Biochemist: The target is a type II toxin-antitoxin system RelE/ParE family toxin from Actinomycetes: MAEKLGRGDEVRRPTGWVVRLIDRQAAKGWETLLTHAPGNLDRAWVAITADPRCRDSLARQHPLRLDLGHVDIDGVAMEQWQYEVTGGGRIWYAIDDARRTVWITQAGTAHPRQTDKRRR

The starting binder is a nanobody, numbered sequentially along its chain: QWQLVESGGGLVQAGGSLRLSCTASGFTLGDYIVGWYRQTAGNEREWVAFIMHGGNTGYADSVKGRFTISRDNAKNTVYLQMNSLKPEDTAVYYCATRYPFSSEFSSWGQGTPVTVSS

Predicted complex (target, then binder):
Amino acid sequence: MAEKLGRGDEVRRPTGWVVRLIDRQAAKGWETLLTHAPGNLDRAWVAITADPRCRDSLARQHPLRLDLGHVDIDGVAMEQWQYEVTGGGRIWYAIDDARRTVWITQAGTAHPRQTDKRRR
Amino acid sequence: QWQLVESGGGLVQAGGSLRLSCTASGFTLGDYIVGWYRQTAGNEREWVAFIMHGGNTGYADSVKGRFTISRDNAKNTVYLQMNSLKPEDTAVYYCATRYPFSSEFSSWGQGTPVTVSS
Repeated sequence: MAEKLGRGDEVRRPTGWVVRLIDRQAAKGWETLLTHAPGNLDRAWVAITADPRCRDSLARQHPLRLDLGHVDIDGVAMEQWQYEVTGGGRIWYAIDDARRTVWITQAGTAHPRQTDKRRR
Repeated sequence: QWQLVESGGGLVQAGGSLRLSCTASGFTLGDYIVGWYRQTAGNEREWVAFIMHGGNTGYADSVKGRFTISRDNAKNTVYLQMNSLKPEDTAVYYCATRYPFSSEFSSWGQGTPVTVSS
């Protein structure tokens, strides 16, 4: 899309990736992370917008596997990734190459792994 | 106490349609990622579709365009609408939930058999 910048327009990061929320549920999760860990969330935003496919720290930023590795948005299957914001804070995002957009599909605090009380 | 119950399976001719239902009791289904899986005798379970907490979906290539997953939170139920069925869709269909932000499954249903005759 060819755009001319003018007075009052937002100047975006030069890398061109935009972050958008997929829905209200994702927004609530984002707001929760913003409240509890704004500095870590800022680092996540910077990292994701610089390179949503960065593999420099796979413990922190990595593609989701198998069935979760793609998600449909507007009829298009997009790669889905995870970013670990904190020890318990997570962002899942879909990579929209056509729009150079990262769609936040899920955000929030992961609960500690639940212990299976019945081992069968 | 937590249960997932699948229903809606049966016998259908190739080209036909079925709608599977997965109803949860004892917990709120909309808080989880819910998926459909299928299994034929002697094989591992194959992923079919999922629906995320916020409503986004994903499909296996083999069913894309023919199957649609959806959720009705008021009924605590997830559906799988299966159209243009083929004999290779014959399987026992299971629904399952995943822990939030996890690849780990939290609950499985008992399965509903689907048979597609040629």

Structural biologist: All the structures and binding effects here are predicted by computation, not measured at the bench.

Biochemist: What happens with Ile33Thr in the binder's CDR1 and Met52His in CDR2?

Structural biologist: Together they are predicted to diminish binding greatly, so the starting design remains our template. Binder Ile33 and Met52 both rest against target Trp92, and Met52 also meets target Gln80, Thr105 and Gln106. More polar side chains may cover that tryptophan poorly, but this design cannot be placed reliably, and neither change can be singled out.

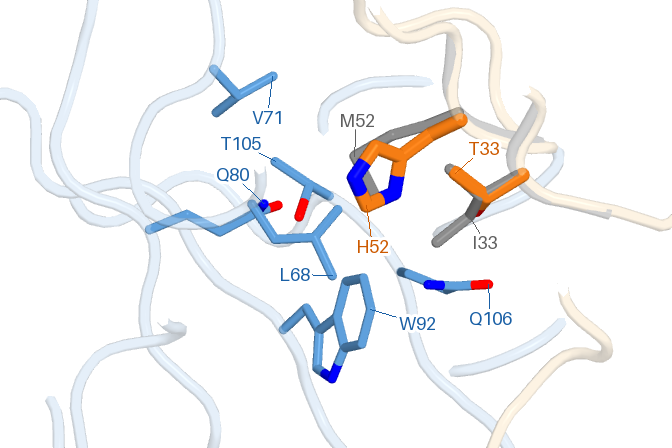
Ile33Thr and Met52His overlaid on the template's pose near target Trp92 and Gln106, with old side chains gray, new ones orange and target residues blue. In every panel, a dashed line is a polar contact in that particular model; some don't hold up in repeat predictions, and the text doesn't count them.

Biochemist: And Phe101Ile, in CDR3?

Structural biologist: Predicted binding diminishes sharply. The phenylalanine lies along target Gln106, Ala107, Gly108 and Ala110, where small residues probably let a flat ring approach the backbone. Branched isoleucine may fit less well, though its contacts are uncertain. Phe101 stays.

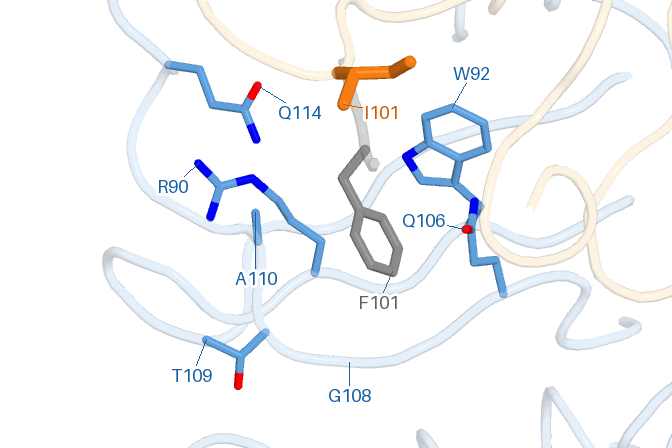
Phe101Ile overlaid on the template's pose, beside target Gln106, Gly108 and Ala110.

Biochemist: How does Met52Tyr fare?

Structural biologist: It is predicted to diminish binding severely and is dropped. No dependable pose emerges, so I can only infer that flexible methionine settles beside target Trp92 and Gln106 in a way a rigid ring cannot.

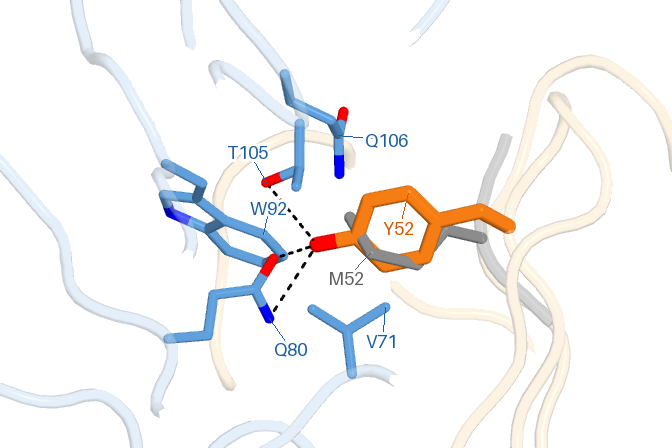
Met52Tyr among target Gln80, Trp92, Thr105 and Gln106.

Biochemist: What about its neighbour, with His53Leu?

Structural biologist: That is predicted to boost binding greatly, and this design becomes the template. Histidine forms a hydrogen bond with target Gln25, whereas leucine only grazes target Gln25 and Gln106. These contacts don't explain the gain, though leucine may cost less to take out of water.

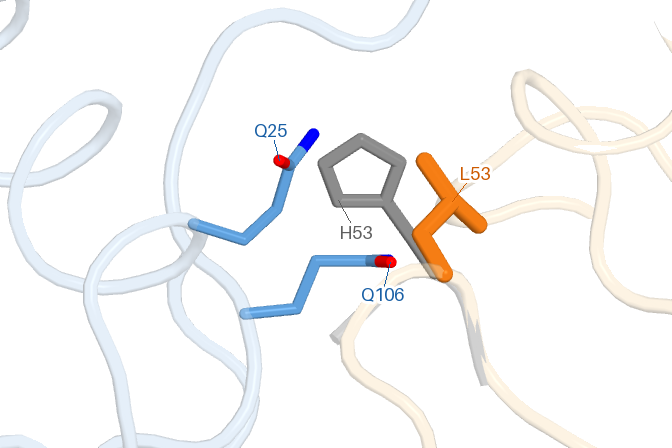
His53Leu beside target Gln25 and Gln106.

Biochemist: What does Arg98Tyr do in CDR3?

Structural biologist: Predicted binding is essentially unchanged, so the template keeps Arg98. The salt bridge to target Asp67 becomes a hydrogen bond, and contact with target Leu68 persists. Here tyrosine's hydroxyl and ring seem to stand in for arginine's charged tip and long stem.

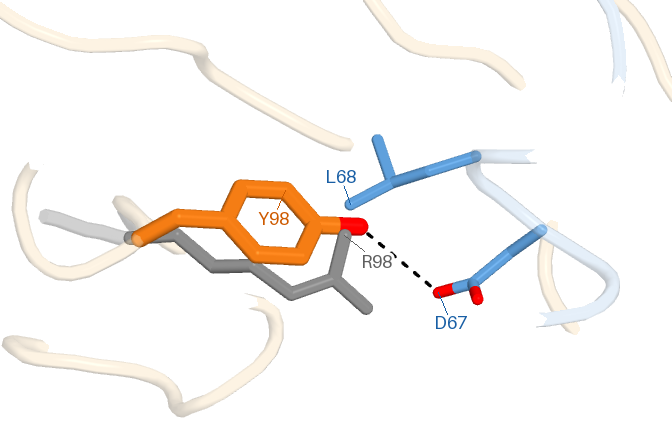
Arg98Tyr next to target Asp67 and Leu68.

Biochemist: Suppose Tyr32His in CDR1 comes with Glu104Trp in CDR3.

Structural biologist: The pair is predicted to boost binding, and both enter the template. Binder Tyr32 gives up a hydrogen bond to target Asp116, and histidine finds no lasting partner. Binder Glu104 trades a salt bridge with target Arg113 for tryptophan's light touch on target Thr115. Exposed polar bonds are often worth little, but the gain itself is unexplained and belongs to the pair.

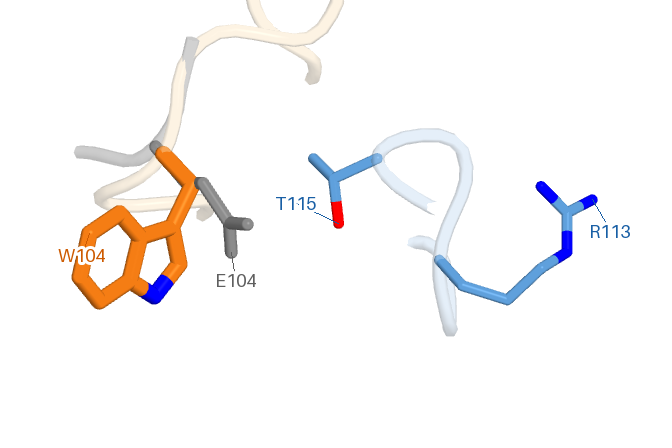
Glu104Trp near target Arg113 and Thr115.

Biochemist: And Arg98Tyr together with Pro100Ser?

Structural biologist: Binding is predicted to diminish steeply, so neither is kept. In the template, binder Arg98 pairs with target Asp67 and leans on Leu68, while binder Pro100 sits against target Gln106. Changing both may unsettle CDR3, but the new pose is too uncertain to interpret.

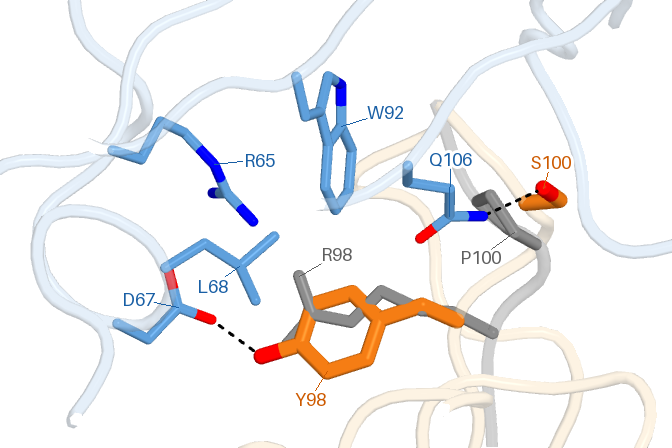
Arg98Tyr and Pro100Ser with target Asp67, Leu68, Trp92 and Gln106.

Biochemist: What does Pro100Ser do alone?

Structural biologist: By itself it greatly diminishes predicted binding, and the proline stays. Packing against target Gln106 gives way to a backbone hydrogen bond with that residue. Proline restricts the backbone and may hold the neighbouring binder Phe101 in place, a role the new bond apparently cannot fill.

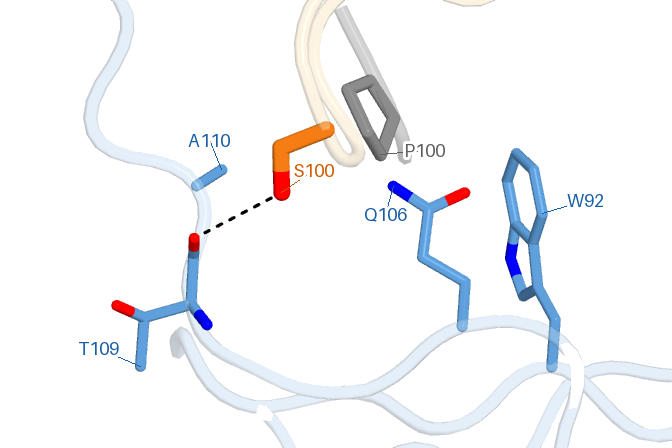
Pro100Ser near target Trp92, Gln106, Thr109 and Ala110.

Biochemist: And Arg98Tyr alone, on the present template?

Structural biologist: This time it is predicted to diminish binding heavily, so it is left out. Tyrosine still meets target Leu68, but no hydrogen bond replaces the salt bridge to target Asp67. The binder now carries His32 and Trp104, which suggests that the cost of this change depends on its surroundings.

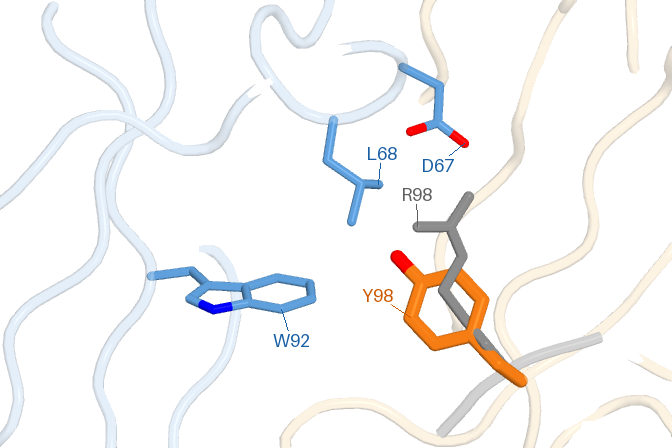
Arg98Tyr with target Asp67, Leu68 and Trp92.

Biochemist: How about Tyr99Glu with Ser106Thr, both in CDR3?

Structural biologist: They are predicted to diminish binding, and the template stands. Binder Tyr99 lies against target His111 and Gln114, whereas glutamate reaches only His111. Threonine loses the serine's faint contact with target Gln114, and binder Phe101 parts from target Thr109. Losing the broad tyrosine ring may matter, although the changes aren't separated.

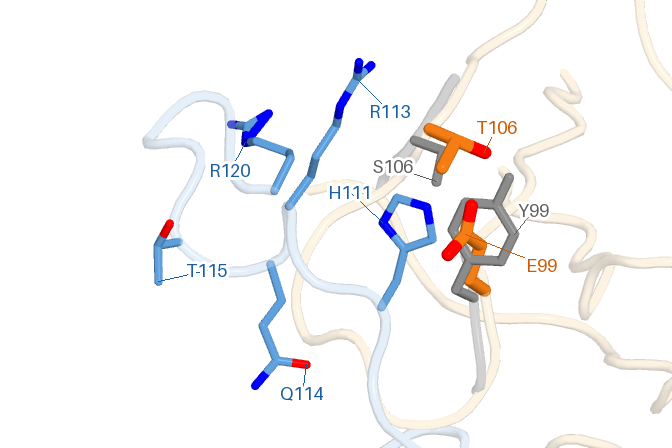
Tyr99Glu and Ser106Thr near target His111, Gln114 and Thr115.

Biochemist: Back in CDR2, what comes of Phe50Leu?

Structural biologist: Predicted binding is much diminished, so Phe50 remains. Its ring spans target Asp67 and Leu68 in a helix and Val71 in a strand. Leucine keeps the helix contacts but misses Val71, the binder shifts, and its Met52 leaves target Thr105. Reach seems to count as well as hydrophobicity.

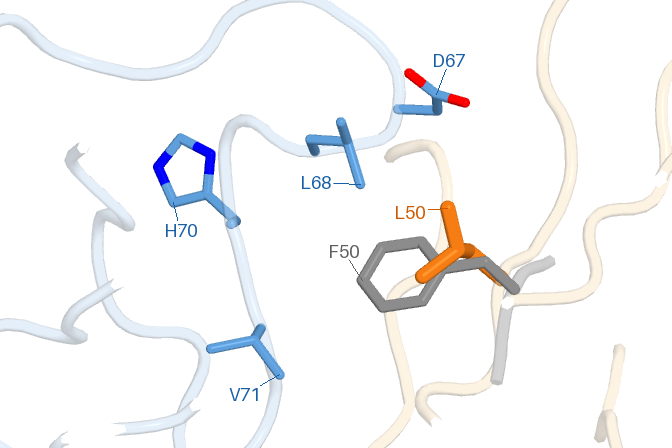
Phe50Leu beside target Asp67, Leu68, His70 and Val71.

Biochemist: What if Thr57Ser in CDR2 joins Arg98Tyr and Trp104Glu?

Structural biologist: That combination is predicted to boost binding and becomes the template. Serine preserves the backbone-to-backbone hydrogen bond with target Asp72. Tyrosine keeps contact with target Leu68 without the Asp67 salt bridge, and the restored glutamate brushes target Arg113 where tryptophan brushes Thr115. Binder Pro100 also gains contact with target Trp92, which may help. No single change can take the credit, but the other two together appear to make Tyr98 acceptable.

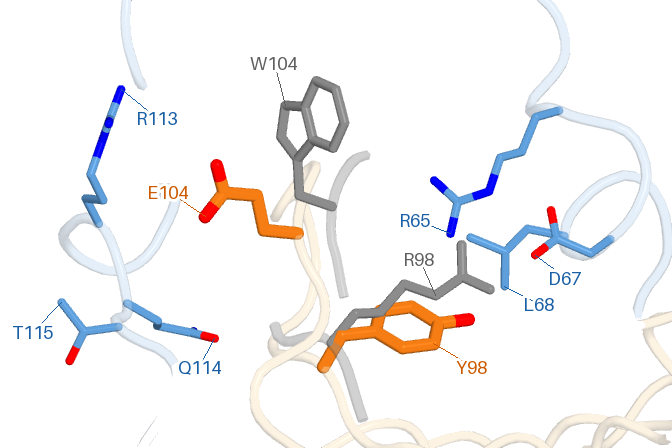
Arg98Tyr and Trp104Glu with target Asp67, Leu68, Arg113 and Thr115.

Biochemist: How do Phe50Lys and Tyr98Phe compare?

Structural biologist: They leave predicted binding about level, and neither is adopted. Lysine loses target Val71 but still lies against Asp67 and Leu68, adding hydrogen bonds to the target backbone at Asp67 and His70. Those may compensate in a way leucine cannot. Binder Phe98 retains target Leu68. Elsewhere, binder Phe101 gains target Ile91, binder Glu104 gains target Lys117, and binder Met52 loses target Thr105.

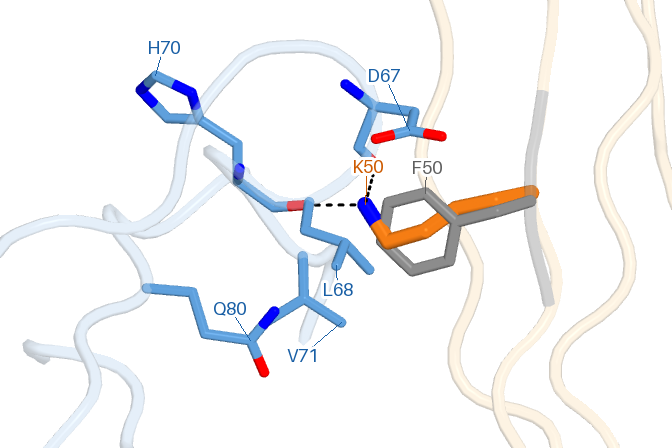
Phe50Lys among target Asp67, Leu68, His70 and Val71.

Biochemist: What about Gly58Gln in CDR2, with Phe101Met and Ser106Asp?

Structural biologist: This design is predicted to diminish binding drastically and is set aside. The template's Phe101 touches target Arg90, Trp92 and the stretch from Gln106 to Ala110. Binder Gly58 only skims target His70, as binder Ser106 does target Gln114 and Thr115. The missing ring is a plausible cause, but with simultaneous changes and no trustworthy pose, that remains a guess.

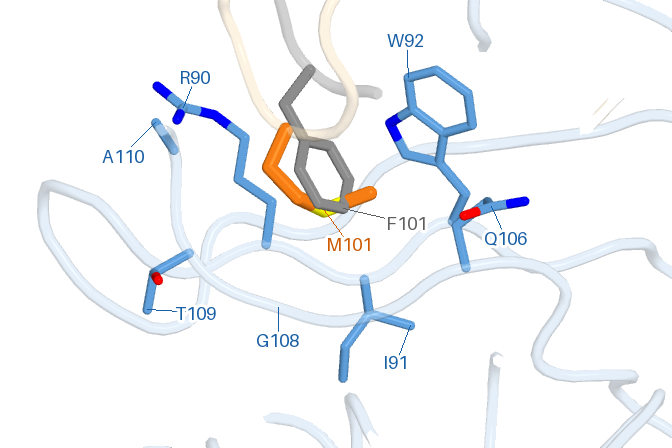
Phe101Met with target Arg90, Trp92, Gln106 and Ala110.

Biochemist: And Phe101Tyr alongside Ser102Tyr?

Structural biologist: Diminished binding is predicted, so the template holds. The binder moves, and its Tyr101 meets target Ala110, His111 and Pro112, leaving most of the phenylalanine's site. Binder Tyr102 grazes target Asp116, where serine has no stable partner. New contacts form, including binder Tyr98 with target Trp92, but they apparently don't offset the losses, which include binder Tyr99's hold on target His111 and Gln114.

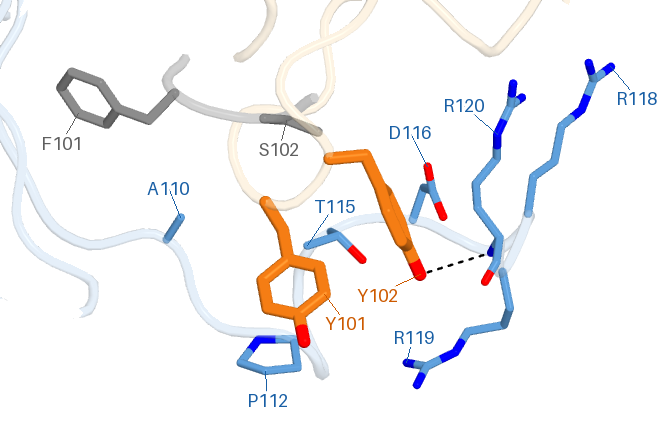
Phe101Tyr and Ser102Tyr near target Ala110, Pro112 and Asp116, with the template overlaid on the new pose.

Biochemist: What if Phe101Tyr comes with Ser106Gln instead?

Structural biologist: That is also predicted to diminish binding, and it isn't carried forward. Tyrosine stays along target Gln106 to Ala110 but loses Arg90 and Trp92, while the new glutamine makes no lasting contact. Binder Tyr98 gains a hydrogen bond to target Asp67, yet binder Leu53, Tyr99 and Pro100 lose target Gln25, His111 and Trp92, respectively. Both Tyr101 designs hint that the hydroxyl fits poorly, though neither isolates it.

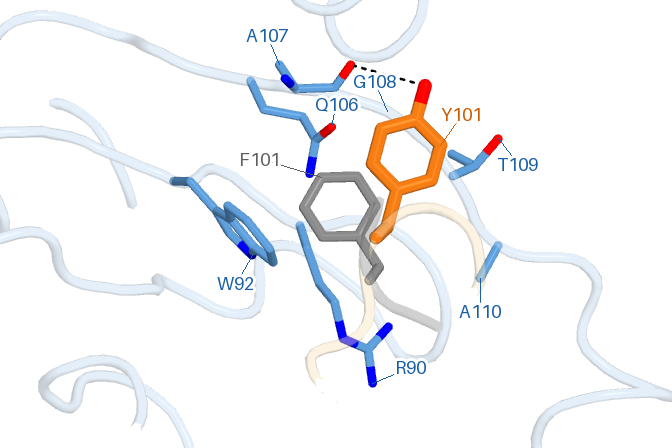
Phe101Tyr beside target Arg90, Trp92 and Gln106 through Ala110.

Biochemist: What does Phe101Glu do?

Structural biologist: It is predicted to diminish binding greatly, so phenylalanine stays. Glutamate keeps only target Ala110 from the old site and adds Thr115. The binder repositions, making new contacts such as its Trp2 with target Arg113, while its Pro100 leaves target Trp92 and Gln106. A carboxylate seems a poor substitute for a nonpolar ring, even with target Arg90 nearby.

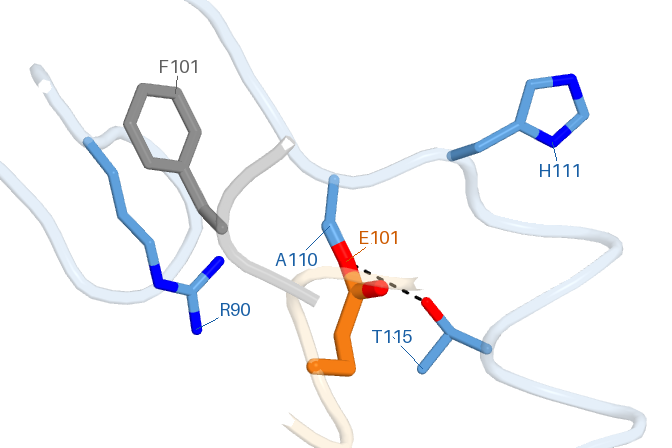
Phe101Glu near target Arg90, Ala110 and Thr115, with the template overlaid on the new pose.

Biochemist: Which design comes out best overall?

Structural biologist: The one carrying Tyr32His, His53Leu, Thr57Ser and Arg98Tyr, with Glu104 restored. Together these changes are predicted to boost binding greatly over the start, and the interface is modelled with confidence.

Its sequence is: QWQLVESGGGLVQAGGSLRLSCTASGFTLGDHIVGWYRQTAGNEREWVAFIMLGGNSGYADSVKGRFTISRDNAKNTVYLQMNSLKPEDTAVYYCATYYPFSSEFSSWGQGTPVTVSS

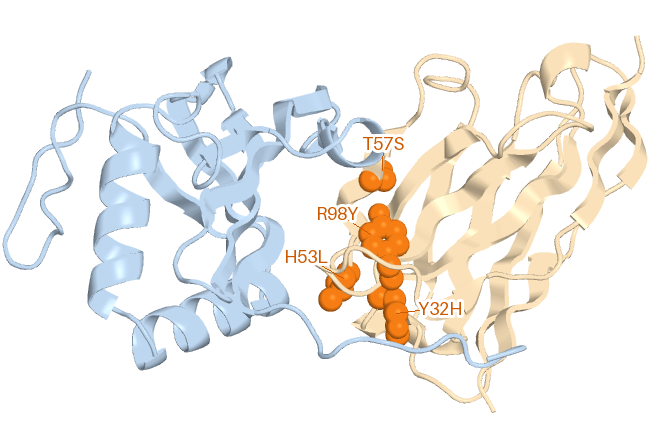
The whole final complex, with the target pale blue, the binder pale orange and side chains that differ from the start as orange spheres.

Biochemist: So what does this target want from a binder?

Structural biologist: The predictions favor nonpolar cover around target Trp92 and Gln106, supplied by binder Ile33, flexible Met52, rigid Pro100 and the flat ring of Phe101. Nearby, they prefer leucine to histidine at binder position 53, and probably a ring at 99 against target His111 and Gln114.

At target Asp67 and Leu68, they favor phenylalanine at binder position 50, although lysine is tolerated alongside Phe98. Binder position 98 takes arginine or, depending on the surrounding sequence, an aromatic residue. Position 57 holds target Asp72 through its backbone, with either serine or threonine.

They argue against a polar ring at binder position 52, leucine at 50 and serine at 100, and against replacing Phe101, since every design that does so is predicted to bind less well.